# Fitting a nanobody to a phage head-tail connector protein

A lysine stands out on one helical face of the phage gp6-like head-tail connector protein, a positive charge among valines and a leucine. This protein is our target, and our binder is a 116-residue nanobody.

Target sequence: MSVIDLATAKALLDVTHGFDDVKLQVLLDGAEAEAASYMNRPDLRGPWHAEGDSNSPPSSESAVPADVVLGVMLLMQAVYQAPPDDVPKLRAAAEVKLSPRRLGMGV

Starting nanobody: EVQLVESGGGLVQPGRSLTLSCAASGFTDSRILYGWYRQAPGKQRELVAAIFGGYTNYADSVKGRFTISRDNAKNSIYLQMNSLRPEDTALYYCAADNRLLRKDYWGQGTQVTVSS

Co-folded model of the target and the binder:
Amino acid sequence: MSVIDLATAKALLDVTHGFDDVKLQVLLDGAEAEAASYMNRPDLRGPWHAEGDSNSPPSSESAVPADVVLGVMLLMQAVYQAPPDDVPKLRAAAEVKLSPRRLGMGV
Amino acid sequence: EVQLVESGGGLVQPGRSLTLSCAASGFTDSRILYGWYRQAPGKQRELVAAIFGGYTNYADSVKGRFTISRDNAKNSIYLQMNSLRPEDTALYYCAADNRLLRKDYWGQGTQVTVSS
């Protein structure tokens, strides 16, 4: 089950129907797992620093940061709807959004 | 050549179990969403179970009773159907959605009939 709710993912993809919900949920789960793996995290549940403040203590109660959400959604767009020629660009853009949240990169 | 071949359908009594199999040949890409769809007479085809990258999801009507799985070594997708009900009666299709090519592939279907 994804940390980002399906309704949010659908709104960001402009999906207004419910006919693909079973499929969209597994694609979202896959996109979250890929993003988590890129960031060297087991999942997206945190803990996270407050948005824009890497010096604050991280918290498991913090919402998923907006940059992480955007990174996941770029991966989701790449797998769900993007033309094949656009996929490398979207995946590269996702990595740019996720990179500041990576763990274990010799801080 | 891409092919999907279903098997394992049949007539069963309510409360019993069936396993459907789908032999998937000709697929070389790991980014394939596999699904089991069903279509009852007079109804629209519905996706009841999906698997992608080891993640699964189910329609609410089958959640807790059906299990989708994949055996990569055998190139096969399975649907374990437990606690079958008359309303599960349908033609069941295996489908492969190649997310890289944006192309869907379908089997011929296998009939499941649940009748007392």

Every structure and outcome here is a prediction, with no experimental measurement behind it. Numbering runs sequentially along each chain and follows no antibody scheme.

That target lysine, Lys23, starts in a salt bridge with the binder's Asp97. The binder's CDR2 loop lies along the target from Val22 to Ala33, while CDR3 reaches a second stretch, from Ala78 to Ala82. Each trial mutates the baseline, meaning the best design so far, and is compared with it.

## 1. L33W and A50F

Would L33W with A50F help or hurt the interaction with the target? Hurt, and badly, according to the prediction.

Leu33, in the binder's CDR1, rests against target Lys23, Val26 and Leu27, while Ala50 in CDR2 just grazes target Val22 and Val26. Two large aromatic rings may overcrowd this patch, though the variant cannot be placed reliably enough to tell. We keep the starting design.

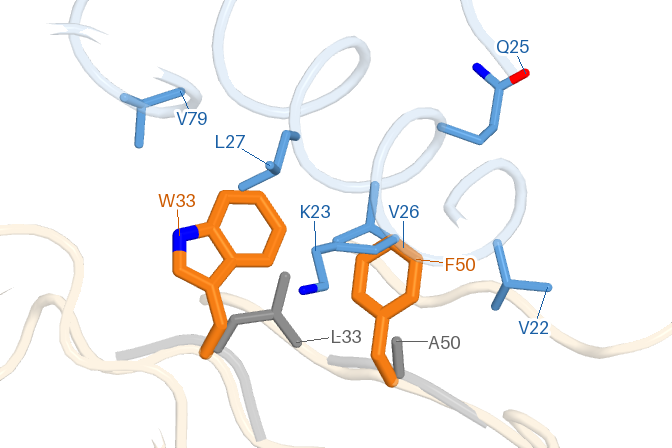
L33W and A50F laid onto the earlier pose near target Val22, Lys23, Val26 and Leu27, with old side chains gray, new ones orange and target residues blue. Each close-up shows one of several predicted models, with close polar atoms joined by dashes; a bond that most other predictions lack is treated as absent in the text.

## 2. L33R and R99M

What is your view: do L33R and R99M push affinity up or down? Far down, the prediction says.

The binder's Arg99, in CDR3, leans on target Val79 and Tyr80 and hydrogen-bonds to their backbone, which a methionine side chain cannot do. Arginine at binder position 33 would also bring positive charge toward target Lys23. Either could be costly, but no dependable binding geometry emerges. Both are dropped.

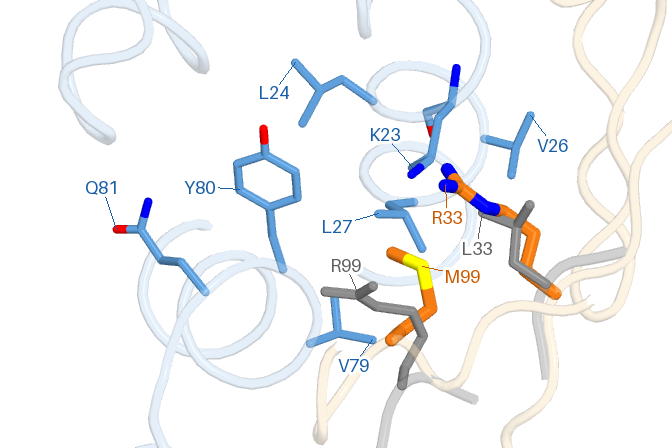
L33R and R99M laid onto the earlier pose, with target Lys23, Leu27, Val79 and Tyr80.

## 3. N57M and R102K

Do N57M and R102K improve complementarity at the interface? No, predicted binding worsens greatly.

Both original binder residues hydrogen-bond to the target's backbone, Asn57 in CDR2 at Val22, and Arg102 in CDR3 at Ala78 and Ala82. Methionine lacks asparagine's amide, and lysine keeps arginine's charge without its broad, forked tip. Lost hydrogen bonds are a plausible cause, although the variant's placement is uncertain. The baseline stands.

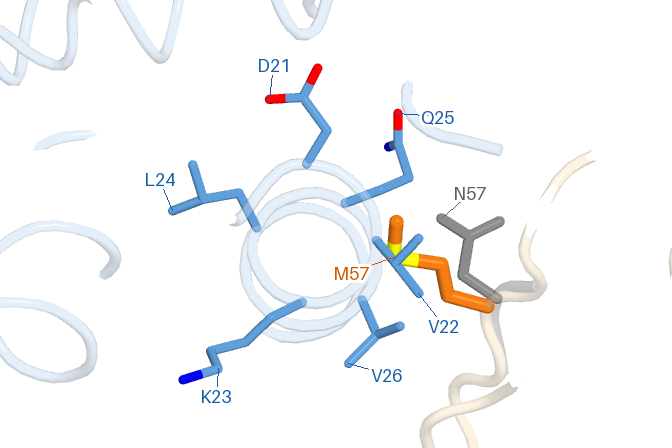
N57M laid onto the earlier pose beside target Val22 and Gln25.

## 4. L33I and R99L

Would L33I with R99L help or hurt? Hurt, as computed.

Isoleucine keeps binder position 33 hydrophobic beside target Leu27, but branches closer to the backbone. Leucine at binder position 99 removes the group that bonds to target Val79 and Tyr80. With no trustworthy model of the new contacts, we cannot divide the blame. Neither mutation is kept.

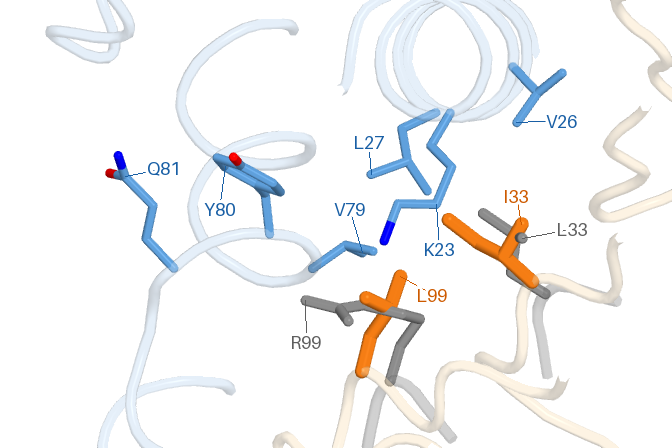
L33I and R99L with target Lys23, Leu27, Val79 and Tyr80.

## 5. G53L and R102P

Which way would you expect G53L and R102P to push affinity? Up, in the prediction.

The binder's Gly53, in CDR2, has no lasting contact, whereas leucine reaches target Gly30 and Glu34. A glycine in a helix leaves a shallow hollow that such a side chain can cover. Proline at binder position 102 gives up the bonds to target Ala78 and Ala82.

Elsewhere, binder Phe52 gains contact with target Gly30 and binder Leu100 with target Val79, while binder Arg99 loses its bond to target Tyr80. The added packing seems to outweigh the losses. Both mutations enter the baseline.

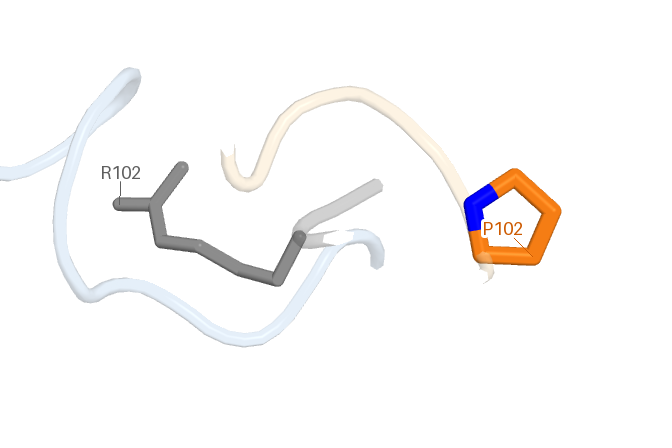
R102P, with the old binder laid onto the new pose and no target residue near enough to draw.

## 6. N98D and R99L

Do N98D and R99L make a better match for the target? No, modelled binding worsens.

The binder's Arg99 now lies against target Val79, Tyr80 and Gln81, with hydrogen bonds to the backbone of Val79, Gln81 and Ala82. Leucine touches target Val79 and Val87 but makes none of those bonds, and binder Leu100 loses its contact with the same two valines. N98D removes only a glancing contact with target Val79, so R99L looks the likelier cause. We keep neither.

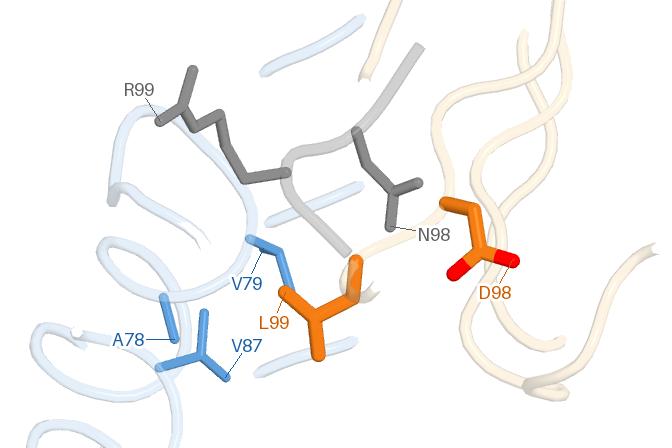
N98D and R99L near target Ala78, Val79 and Val87, with the old binder laid onto the new pose.

## 7. D97Y and R99I

Would D97Y with R99I help or hurt the interaction? They are predicted to hurt severely.

Tyrosine cannot replace the salt bridge from binder Asp97 to target Lys23, and isoleucine has no side-chain donor for the target backbone at Gln81 and Ala82. CDR3 probably loses two polar anchors at once, though the variant finds no convincing position on the target. The baseline is unchanged.

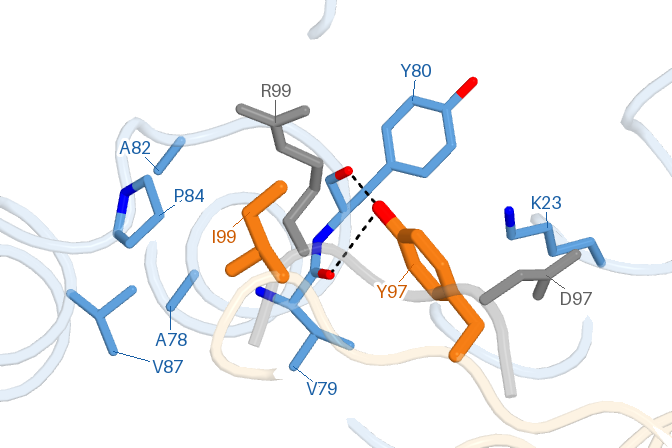
D97Y and R99I with target Lys23, Val79, Tyr80 and Ala82.

## 8. L53I and N57E

Would you say L53I and N57E move affinity up or down? Predicted affinity falls sharply.

Isoleucine at binder position 53 only brushes target Gly30 and no longer reaches Glu34. Glutamate at binder position 57 still touches target Val22 and Gln25, but loses the backbone hydrogen bond and brings negative charge near target Asp29. Looser packing and repulsion may both contribute. Both mutations are set aside.

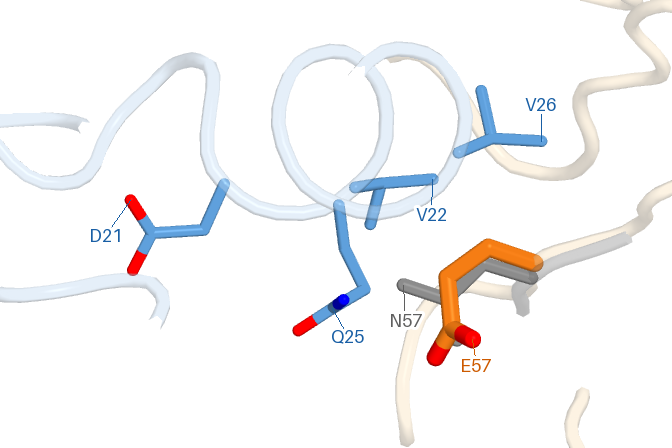
N57E beside target Asp21, Val22, Gln25 and Val26.

## 9. R31E and D97I

Do R31E and D97I improve complementarity with the target? No, computed binding weakens.

In the binder's CDR1, Arg31 sits near the like charge of target Arg91. Glutamate turns that into a salt bridge, though it also lies near negative target Glu34. Meanwhile, isoleucine at binder position 97 scarcely reaches target Lys23. One salt bridge is traded for another, and the result suggests that the original is worth more. The baseline stays.

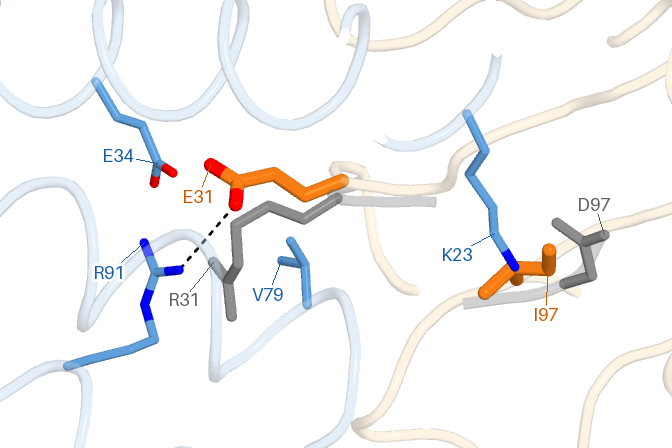
R31E and D97I with target Lys23, Glu34 and Arg91.

## 10. F52V and Y58N

Would F52V with Y58N help or hurt? Hurt, by a wide predicted margin.

In CDR2, the binder's Phe52 covers target Val26, Leu27 and Gly30, a span that valine is probably too short to match. Binder Tyr58 only skims target Val22, so suspicion falls mainly on F52V, though the variant's own contacts are unresolved. Neither goes forward.

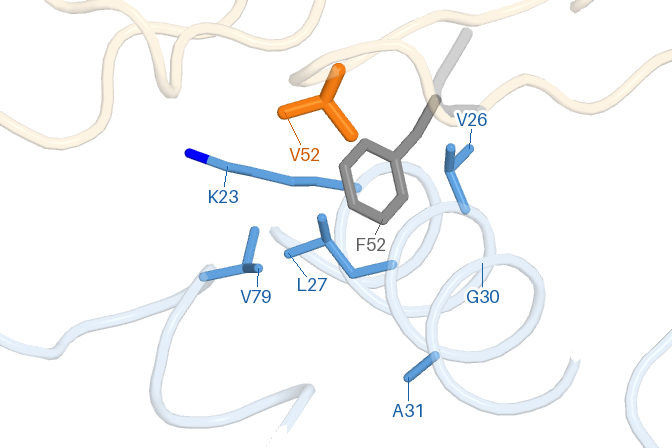
F52V with target Val26, Leu27, Gly30 and Val79.

## 11. L33I and R99L

On the present baseline, do you think L33I and R99L push affinity up or down? Down, by the prediction, as in trial 4.

Binder position 33 shifts from target Lys23 and Leu27 to Leu27 and Val79. Leucine at binder position 99 retains only contact with target Tyr80, and the hydrogen bonds disappear. That loss echoes trial 6 and offers the more likely explanation. We discard the pair.

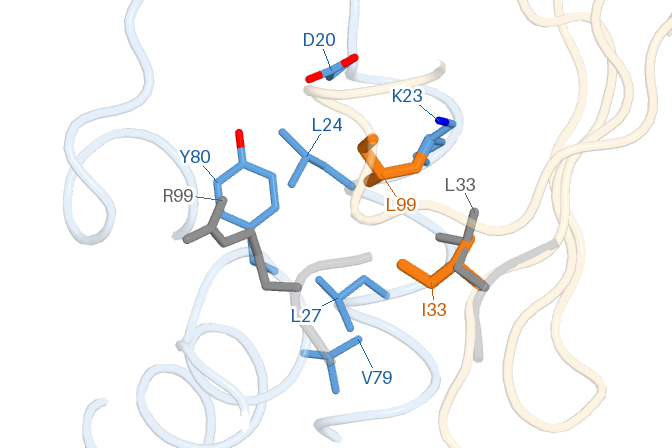
L33I and R99L near target Lys23, Leu27, Val79 and Tyr80, with the old binder laid onto the new pose.

## 12. F52Y and Y55F

Do F52Y and Y55F improve the fit at the interface? Yes, predicted binding improves.

One CDR2 ring gains a hydroxyl and the other loses one. The binder's Tyr52 still covers target Val26, Leu27 and Gly30, and now reaches Val79 too. Binder Phe55 lies on target Asp29, Gly30 and Ala33, just as tyrosine does. The longer reach of Tyr52 may explain the gain, but neither mutation is tested alone. Both join the baseline.

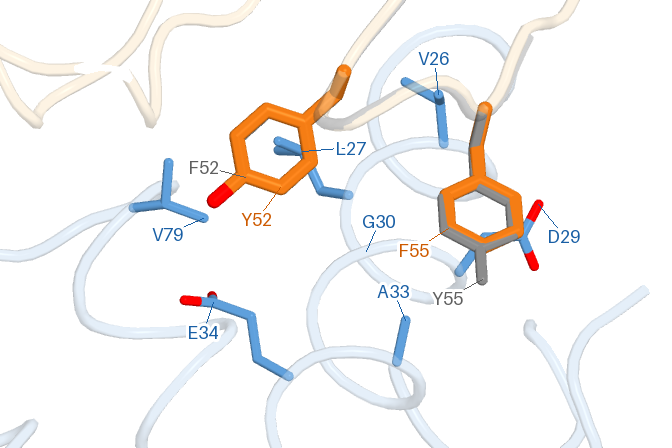
F52Y and Y55F with target Val26, Leu27, Asp29, Gly30, Ala33 and Val79.

## 13. N57F and D97Q

Would N57F with D97Q help or hurt the interaction? Hurt, and the computed loss is large.

Phenylalanine at binder position 57 cannot hydrogen-bond to the backbone of target Val22. Glutamine at binder position 97 stays polar but has no charge to pair with target Lys23. The hold on these neighbouring residues presumably loosens, though the modelled complex is too uncertain to confirm it. We retain the baseline.

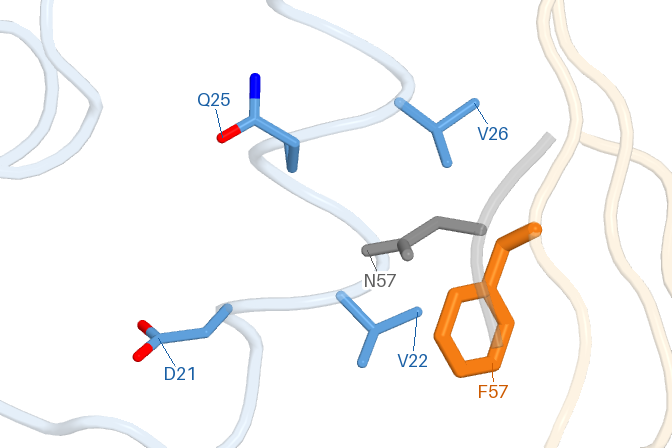
N57F beside target Asp21, Val22, Gln25 and Val26.

## 14. F55Y and R99L

What is your guess for F55Y and R99L: affinity up or down? The predicted direction is down.

Restoring tyrosine at binder position 55 leaves its contacts as they are. Leucine at binder position 99 touches target Leu27 and Val79, but gives up arginine's hydrogen bonds to the backbone of target Val79 and Tyr80. Binder Leu53 also slips off target Glu34. Hydrophobic contact again seems a poor substitute for those bonds, and the baseline holds.

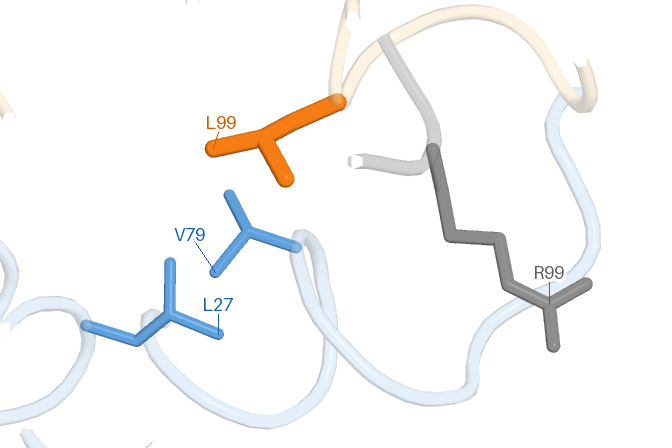
R99L near target Leu27 and Val79, with the old binder laid onto the new pose.

## 15. L53I and L101I

Do L53I and L101I improve complementarity? No, binding is expected to worsen.

As in trial 8, isoleucine at binder position 53 loses target Glu34 and hardly meets Gly30, perhaps because it branches too early. In CDR3, L101I removes a faint contact with target Pro84, and binder Arg99 loses its main-chain hydrogen bond with target Val79. Shape appears to matter even at equal size. Neither mutation is kept.

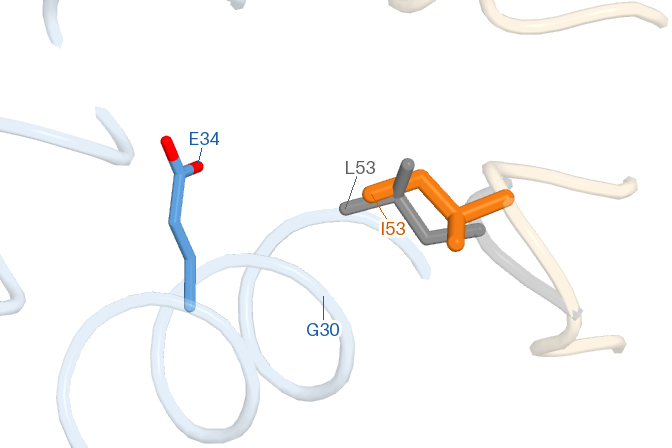
L53I with target Gly30 and Glu34.

## 16. L33I and P102R

Would L33I with P102R help or hurt? Help, according to the prediction.

Arginine at binder position 102 recovers its hydrogen bonds to the backbone of target Ala78 and Ala82 and rests against Pro84. Binder Ile33 keeps target Lys23 and Leu27 but leaves Val26, and the binder's framework Tyr37 gains a hydrogen bond to target Lys23. Binder Leu53, however, loses target Gly30 and Glu34.

The restored arginine plausibly drives the gain, which would mean that trial 5 succeeds despite its proline, but paired mutations cannot prove this. Both are carried forward.

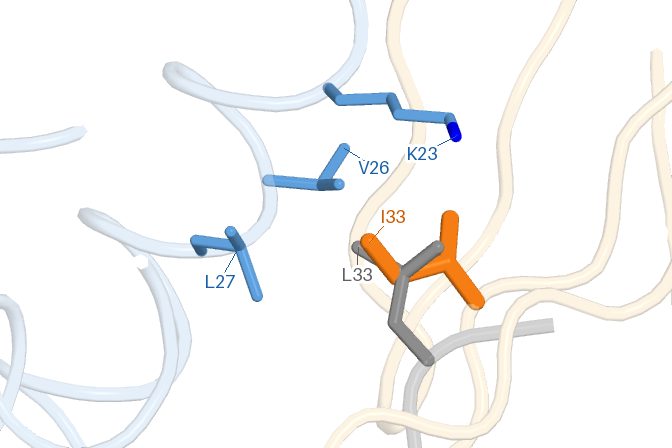
L33I with target Lys23, Val26 and Leu27.

## What does this target want from a binder?

The best design comes from trial 16. It differs from the start by L33I, F52Y, G53L and Y55F, and its predicted binding is far better, with a confidently modelled interface.

Final nanobody: EVQLVESGGGLVQPGRSLTLSCAASGFTDSRIIYGWYRQAPGKQRELVAAIYLGFTNYADSVKGRFTISRDNAKNSIYLQMNSLRPEDTALYYCAADNRLLRKDYWGQGTQVTVSS

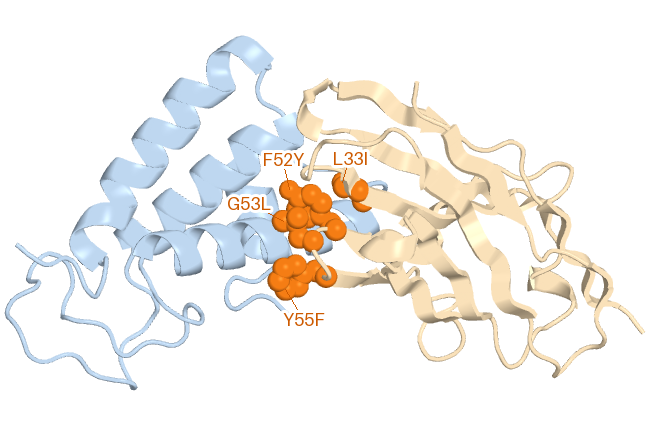
The whole final complex, with the target pale blue, the binder pale orange and side chains that differ from the start as orange spheres.

The predictions favor a hydrophobic centre. Aromatic rings at binder positions 52 and 55, best as tyrosine and phenylalanine respectively, cover the target helix around Val26 and Gly30. Isoleucine or leucine at binder position 33 sits beside target Lys23 and Leu27. Designs with leucine at binder position 53 fare better than those with isoleucine, although its contacts do not persist in the final complex.

Around that centre, they favor specific polar partners: binder Asp97 for target Lys23, binder Asn57 for the backbone of target Val22, and binder Arg99 and Arg102 for the target backbone from Ala78 to Ala82.

Because mutations come in pairs, what to avoid remains an inference. On the binder, the predictions argue against bulk at 33 and 50 together, positive charge at 33, a small side chain at 52, and replacing Asn57 or Asp97. Their most repeated warning is against trading Arg99 for a hydrophobic side chain that cannot hydrogen-bond to the target's backbone.